The target is large ribosomal subunit protein bL21: MDKNIENKKFAIIKLAGTQLKVFEGKQYEVNKLDGKKGDTLEIKDVLLVSDGENTKLGTPLVEGSKVVLEITSQKKDDKIDVFKYKSKSRYRRSAGHRSLISRVSVKEIV

The starting nanobody, numbered sequentially along its chain, is: EVQLLESGGGEVQPGGSLRLSCAASGFTFGLSVMSWYRQAPGKQREWVSTIYASDRIEYAESVKGRFTISRDNAKNTLYLQMSSLRAEDTAVYYCAKHVIFYSGGRYEQVTYWGQGTLVTVKP

This is the structural model for those sequences.
């Protein structure tokens, strides 16, 4: 049952080494970004922006466009206190997987 | 063009109160990370308080419990309510807007400053 059908503004951006399709008001997990929880970033690498009726395609970037993100959580570098195996065994790394992640909220697509 | 204009400074007795205002224009105010800083004569500018786009707030230890940062997004105005003022609070107070640009895999941190408003706490 779908009760929430709206055209939402979206963009395709380059961020943290990848391309992402992002919608205004949504949250995403991305490769680790610099900054701390509560910081905002203005992403200028906008490849495409759409408001549901009109689409602007970049050549290669959409001039004048930006996506404003807020960092909503940061995973810490866990180098020192990663595991409780005190013996430094390597078989206990599955929880970290060695990937660092930031969670972001899309606040505005311009 | 980002514009920040502080007001509300003046002379006050120890223990007194003042409310500073920062009128802002040229950007989306409610999505911005905003701060107050201050600079006493002969000293380096020091951070006082920050309010984030999420409305999370942080204070320098020296002002915690005495100063309150807030904003009115409808008026594009940042406030600093100062109470229990002391001589060491004498300074020029600056409103600041922080932006971190991300382009080409790189970050550029830019801070925009107002011209400042003087607060003098006299014995």
């Amino acid at each position: 049952m779908d009760k929430n059908i709206e055209n939402k503004k979206f963009a395709i951006i380059k961020l943290a080494g990848t391309q992402l399709k992002v919608f205004e008001g949504k949250q995403y997990e991305v490769n680790k970004l610099d900054g701390k929880k509560g910081d905002t970033l203005e992403i200028k690498d906008v490849l495409l922006v759409s408001d549901g009726e009109n689409t602007k395609l970049g050549t290669p970037l959409v001039e004048g466009s930006k996506v404003v993100l807020e960092i909503t959580s940061q995973k810490k570098d866990d180098k020192i206190d990663v595991f409780k195996y005190k013996s430094k065994s390597r078989y206990r790394r599955s929880a970290g997987h060695r990937s660092l992640i930031s969670r972001v909220s899309v606040k505005e697509i311009v | 063009e980002v514009q920040l204009l502080e007001s509300g400074g003046g002379e006050v007795q120890p223990g007194g109160s003042l409310r500073l205002s920062c009128a802002a224009s040229g950007f989306t105010f409610g999505l911005s990370v905003m701060s107050w800083y201050r600079q006493a004569p002969g000293k380096q500018r020091e951070w006082v308080s920050t309010i984030y786009a999420s409305d999370r707030i942080e204070y320098a230890e020296s002002v915690k419990g005495r100063f309150t940062i807030s904003r009115d997004n409808a008026k594009n105005t940042l406030y600093l309510q100062m109470s229990s003022l002391r001589a060491e609070d004498t300074a020029v107070y600056y409103c600041a807007k922080h932006v971190i640009f991300y382009s080409g895999g790189r970050y550029e941190q830019v801070t925009y400053w107002g011209q400042g408003t003087l607060v003098t706490v006299k014995p």

All structures and outcomes here are computed, with designs ranked by a score of the predicted interface rather than by experiment.

## Step 1: Thr28Lys/Leu31Glu

In the binder's CDR1, Thr28 grazes target Glu108, while Leu31 rests against target Lys107 and Glu108. The pair ranks level with the start, which remains the template for further changes. Lys28 packs against Glu108, and Glu31 keeps the Lys107 contact but brings its negative charge near Glu108, so attraction and repulsion may cancel.

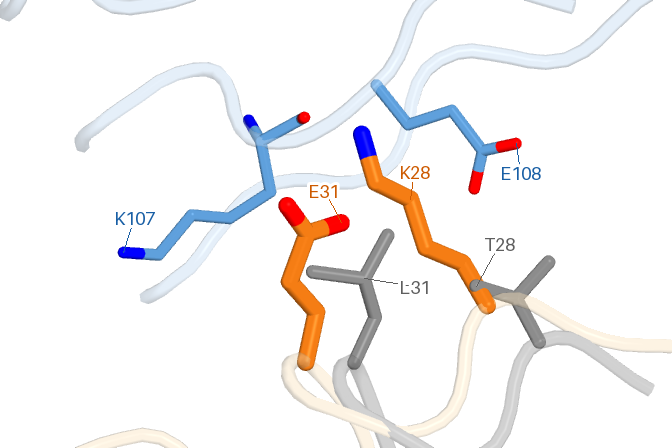
Thr28Lys/Leu31Glu beside target Lys107 and Glu108, with old side chains gray, new ones orange and target residues blue. Only one of the repeated predictions is pictured each time, with dashes for its possible hydrogen bonds; the discussion ignores those that don't recur across predictions.

## Step 2: Tyr107Trp

Tyr107 in CDR3 touches target Asp34 and Leu41 and hydrogen-bonds to the Asp34 backbone. Tryptophan leaves predicted affinity about the same and is not kept. It lies against target Leu15, Leu41 and Ile43, perhaps replacing the lost bond with hydrophobic contact.

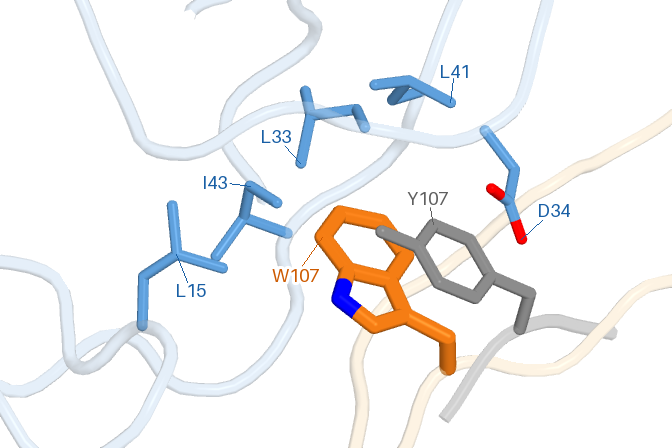
Tyr107Trp among target Leu15, Asp34, Leu41 and Ile43.

## Step 3: Tyr102His

Tyr102 in CDR3 nestles against target Leu15 and Ile43, hydrogen-bonds to the Ala16 backbone, and pairs its own backbone with Glu42 and Lys44. Histidine ranks lower and is dropped. The variant cannot be placed reliably, but the smaller, more polar ring probably fills this hydrophobic site less well.

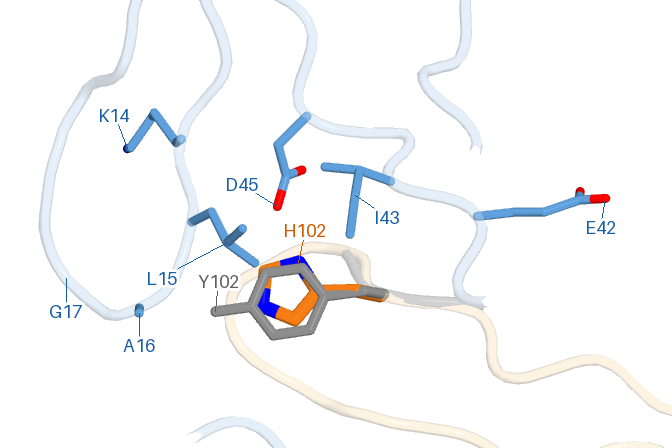
Tyr102His near target Leu15, Ala16 and Ile43.

## Step 4: Phe101Asp

Phe101 in CDR3 lies across target Glu42 and Lys44. Aspartate is superior by the score, and this variant becomes the template. Asp101 forms a salt bridge with Lys44, which apparently outweighs repulsion from Glu42. Binder Ile100 also gains a backbone hydrogen bond with target Thr40, although binder Ser54 and Ser103 lose hydrogen bonds.

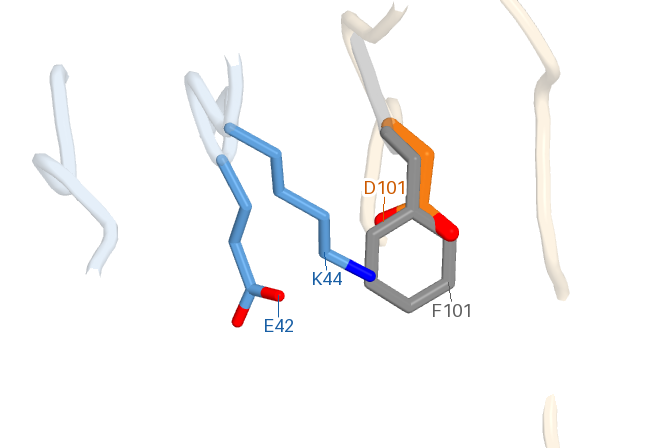
Phe101Asp beside target Glu42 and Lys44.

## Step 5: Tyr107Lys

Binder Tyr107 now covers target Leu33, Asp34 and Leu41. With lysine, predicted affinity is far lower, so tyrosine stays. No dependable pose emerges. Since tryptophan is tolerated, the leucines likely favor a broad ring over a thin, charged chain.

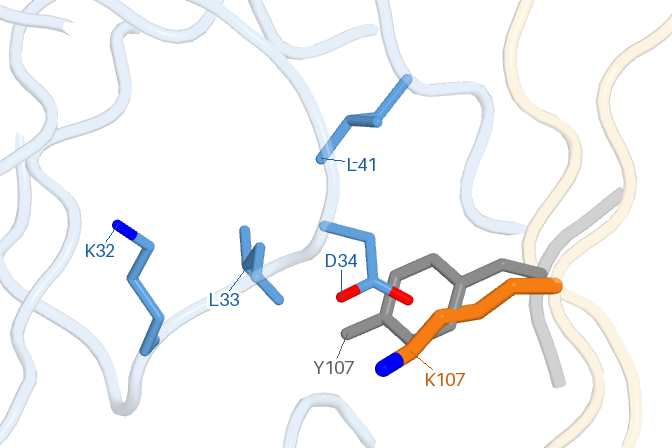
Tyr107Lys near target Leu33, Asp34 and Leu41.

## Step 6: Tyr52Arg/Ser103Glu

Tyr52 in CDR2 sits on target Gly38, and Ser103 in CDR3 brushes target Lys44 and Asp45. The ranking hardly moves, and the template stands. Arg52 forms a salt bridge with target Asp39 but approaches the like-charged Lys36, while Glu103 leans on Lys44. Binder Ile100 loses its backbone bond to target Thr40, so gains and losses may balance.

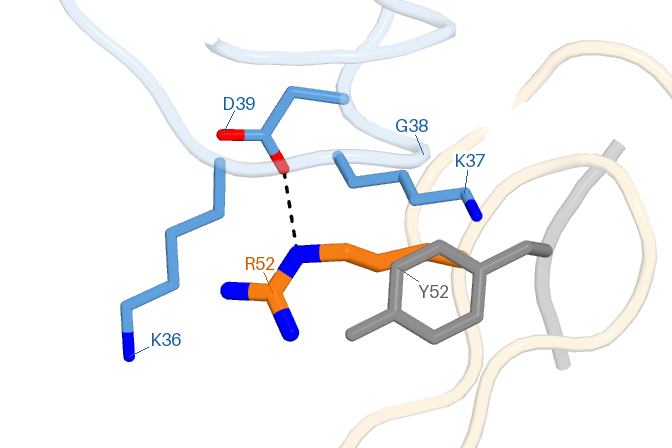
Tyr52Arg beside target Lys36, Gly38 and Asp39.

## Step 7: Val99Lys

Val99 in CDR3 contacts Thr40 and Glu42 on a target strand. Lysine ranks far lower and is discarded. Its contacts are uncertain because the complex is not confidently modelled. Despite the nearby acid, a long side chain may fit poorly where the two backbones run close together.

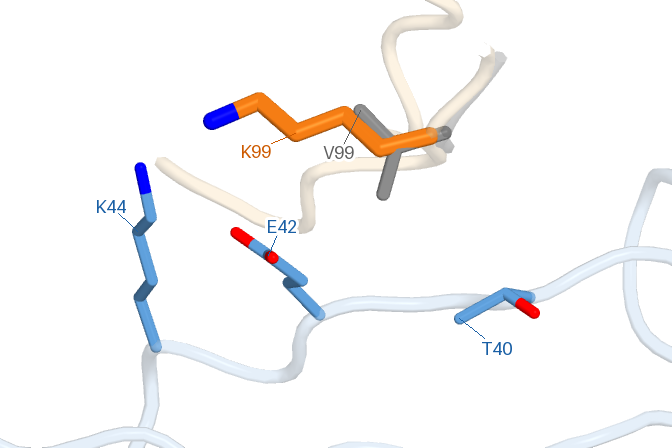
Val99Lys, laid onto the template's pose, near target Thr40, Glu42 and Lys44.

## Step 8: Leu31Val

Binder Leu31 meets target Lys107 and Glu108. Predicted affinity is higher with valine, which is carried forward. Val31 keeps only the Lys107 contact, while binder Lys97 gains a salt bridge with target Glu42. The shorter side chain may let the binder settle more favorably.

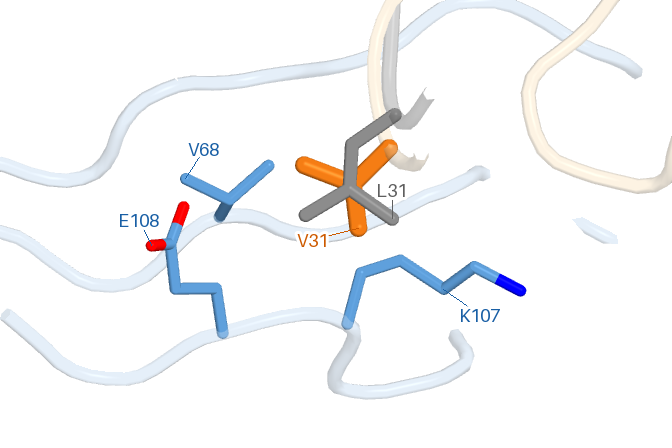
Leu31Val beside target Val68, Lys107 and Glu108.

## Step 9: Gly104His

Gly104 in CDR3 hydrogen-bonds through its backbone to target Asp45. Histidine makes no clear difference to the score and is not adopted. The same bond persists, suggesting that the main chain does the work here.

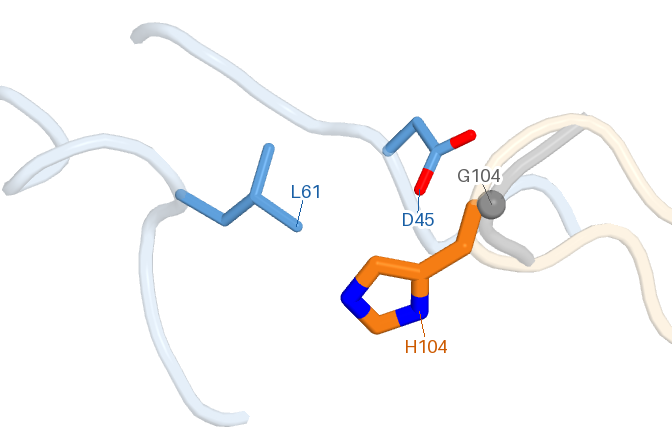
Gly104His near target Asp45 and Leu61.

## Step 10: Val31Asp

The template's Val31 rests on target Lys107. Aspartate is far inferior by the score, so valine remains. Asp31 still touches Lys107 and adds a backbone bond to target Thr40, but sits close to the acidic Glu108. Repulsion is plausible, and the glutamate of step 1 may escape the penalty through its longer reach or the accompanying Lys28.

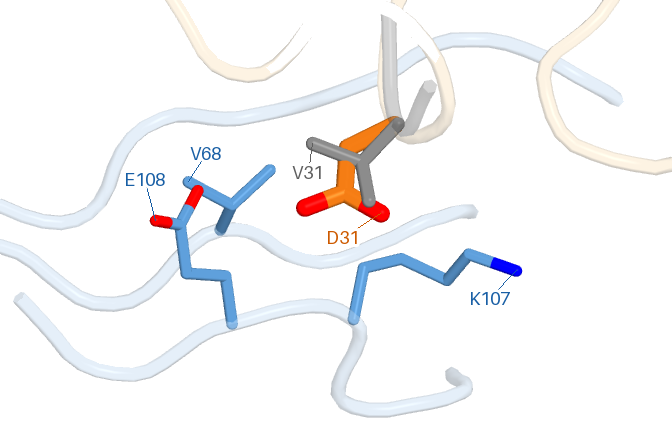
Val31Asp beside target Val68, Lys107 and Glu108.

## Step 11: Tyr52Ile/Ser54Asp

In CDR2, Tyr52 covers target Gly38, and Ser54 hydrogen-bonds to target Glu70 in the current template. The pair ranks far lower and is set aside. Ile52 scarcely reaches Gly38, and Asp54 puts a like charge beside Glu70 in place of the bond. Either change could be responsible.

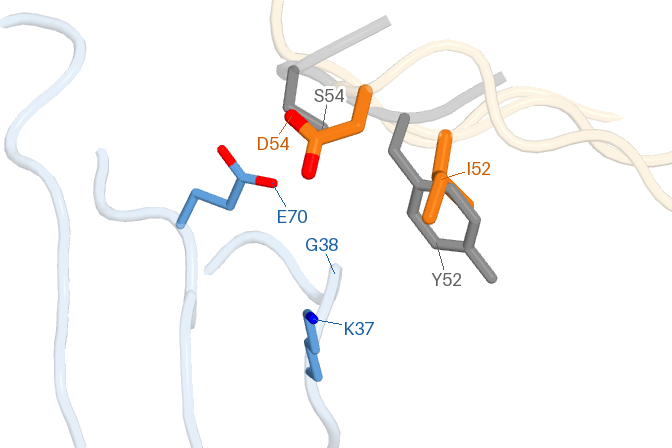
Tyr52Ile/Ser54Asp near target Lys37, Gly38 and Glu70.

## Step 12: Ser54Lys

Binder Ser54, the partner of target Glu70, now changes alone. Predicted affinity is lower, and serine is retained. Lys54 makes no salt bridge with Glu70 and ends up near target Lys107. With both charges nearby, a small neutral side chain seems the better match.

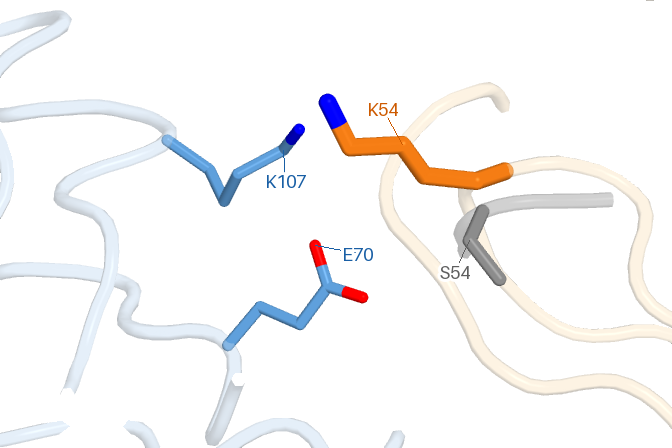
Ser54Lys near target Glu70 and Lys107, with the old binder laid onto the new pose.

## Step 13: Asp101Ile/Gln109Tyr

In CDR3, Asp101 pairs with target Lys44 close to Glu42, while Gln109 has no stable contact. This variant ranks higher and becomes the template. Ile101 packs against Lys44 without repelling Glu42. Tyr109 reaches target Asp34 and hydrogen-bonds to the Gly35 backbone, although binder Tyr107 loses its bond to Asp34. Both changes could help, but their shares cannot be separated.

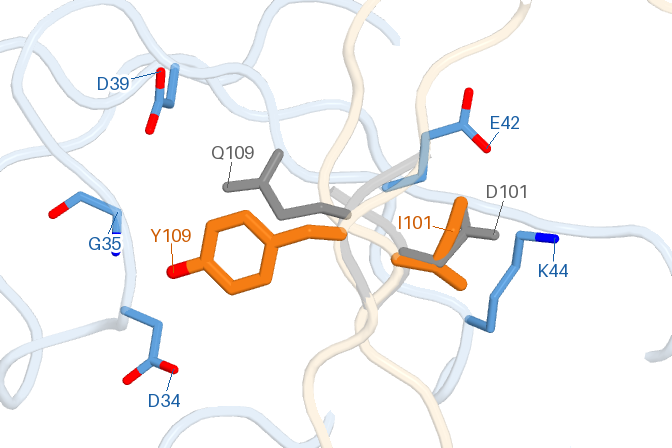
Asp101Ile/Gln109Tyr with target Asp34, Gly35, Glu42 and Lys44.

## Step 14: Tyr52Lys/Tyr109Met

Binder Tyr52 touches target Gly38 and now hydrogen-bonds to Lys36, while binder Tyr109 engages Asp34 and Gly35. The result is inferior by the score, and both tyrosines stay. Lys52 retains only the Gly38 contact, and Met109 finds no lasting partner. Losing either tyrosine's interactions could explain the drop.

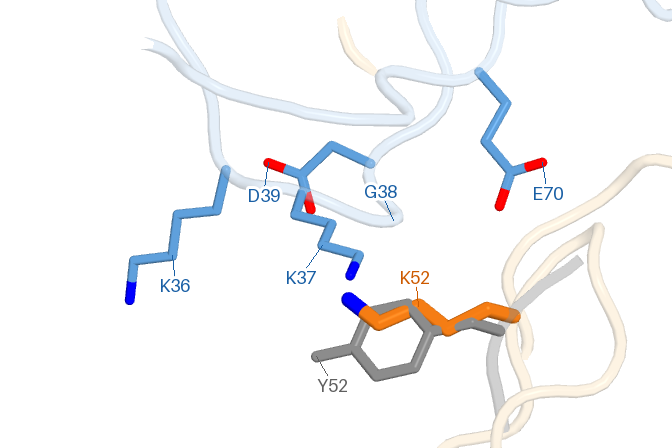
Tyr52Lys near target Lys36, Gly38 and Asp39.

## Step 15: Phe29Leu/His98Tyr

Neither Phe29 in CDR1 nor His98 in CDR3 consistently touches the target. Predicted affinity is higher, and both changes enter the template. Leu29 still has no regular contact and Tyr98 only skims target Asp39 and Thr40, so direct contacts explain little. Binder Val31 and Val33 gain packing with target Glu108 and Asp39, respectively, which may reflect a shift in the loops.

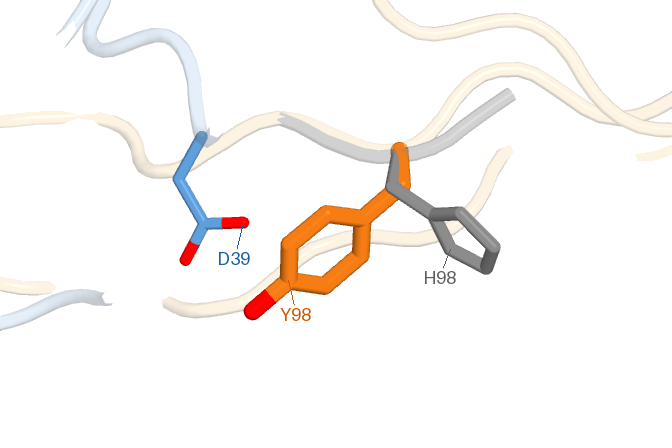
His98Tyr beside target Asp39.

## Step 16: Ala53Arg/Tyr107Glu

Ala53 in CDR2 lightly touches target Thr40, Glu70 and Lys107. Binder Tyr107 covers target Leu33, Asp34 and Leu41 and again bonds to the Asp34 backbone. The variant ranks far lower and is not kept. Arg53 reaches Glu70 but also the positive Lys107, while binder Glu107 loses the leucines and faces the negative Asp34. Removing the ring is a likely cost, as in step 5, though arginine may contribute.

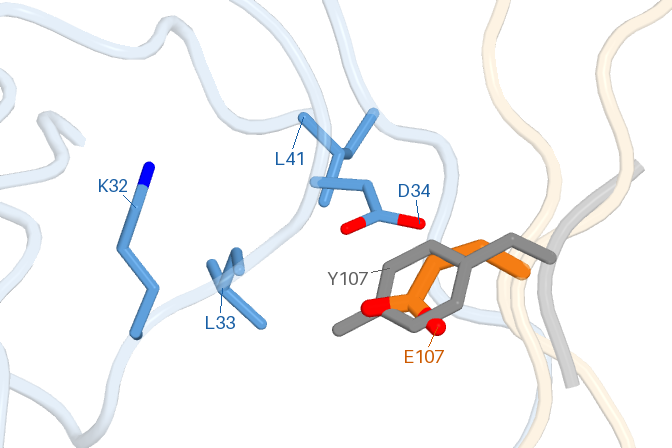
Tyr107Glu near target Leu33, Asp34 and Leu41.

## Step 17: Arg56Tyr

Arg56 in CDR2 makes only glancing contact with target Lys37 and Gly38. Tyrosine scores about the same, leaving the template unchanged. Tyr56 has no persistent contact, so this position appears peripheral.

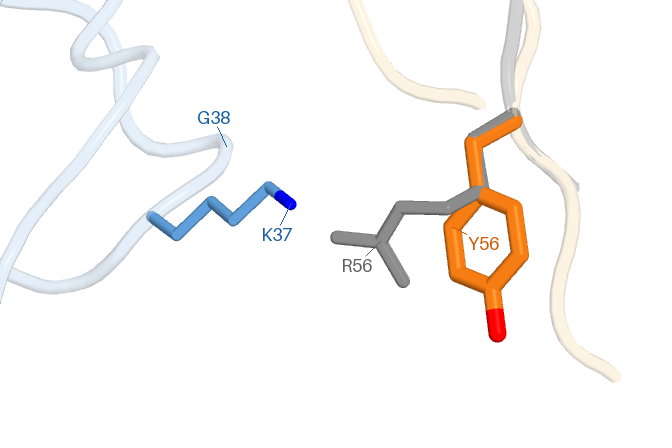
Arg56Tyr near target Lys37 and Gly38.

## What the predictions favor

The best design comes from step 15, carries Phe29Leu/Leu31Val/His98Tyr/Phe101Ile/Gln109Tyr, and ranks far higher than the start: EVQLLESGGGEVQPGGSLRLSCAASGFTLGVSVMSWYRQAPGKQREWVSTIYASDRIEYAESVKGRFTISRDNAKNTLYLQMSSLRAEDTAVYYCAKYVIIYSGGRYEYVTYWGQGTLVTVKP

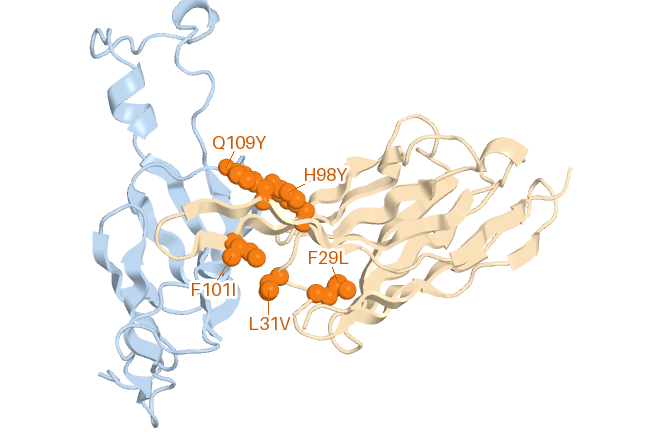
The final complex, with the target pale blue, the binder pale orange and side chains that differ from the start as orange spheres.

The predictions favor a CDR3 that runs along the target strand, with binder Ile100 and Tyr102 pairing backbone to backbone with target Thr40, Glu42 and Lys44. Large aromatic rings suit the adjoining hydrophobic surface: tyrosine at binder position 102, and tyrosine or tryptophan at 107. Compact valines suit binder positions 31 and 99, and a small neutral serine suits 54. Ile101 with Tyr109, and Leu29 with Tyr98, are supported as pairs.

The changes to avoid in the binder are histidine at 102, lysine at 99, aspartate at 31, and lysine at 54 or 107, where acids also rank far lower in paired changes. This target mixes acidic and basic residues closely, so a charge placed near a possible partner often meets a like charge as well.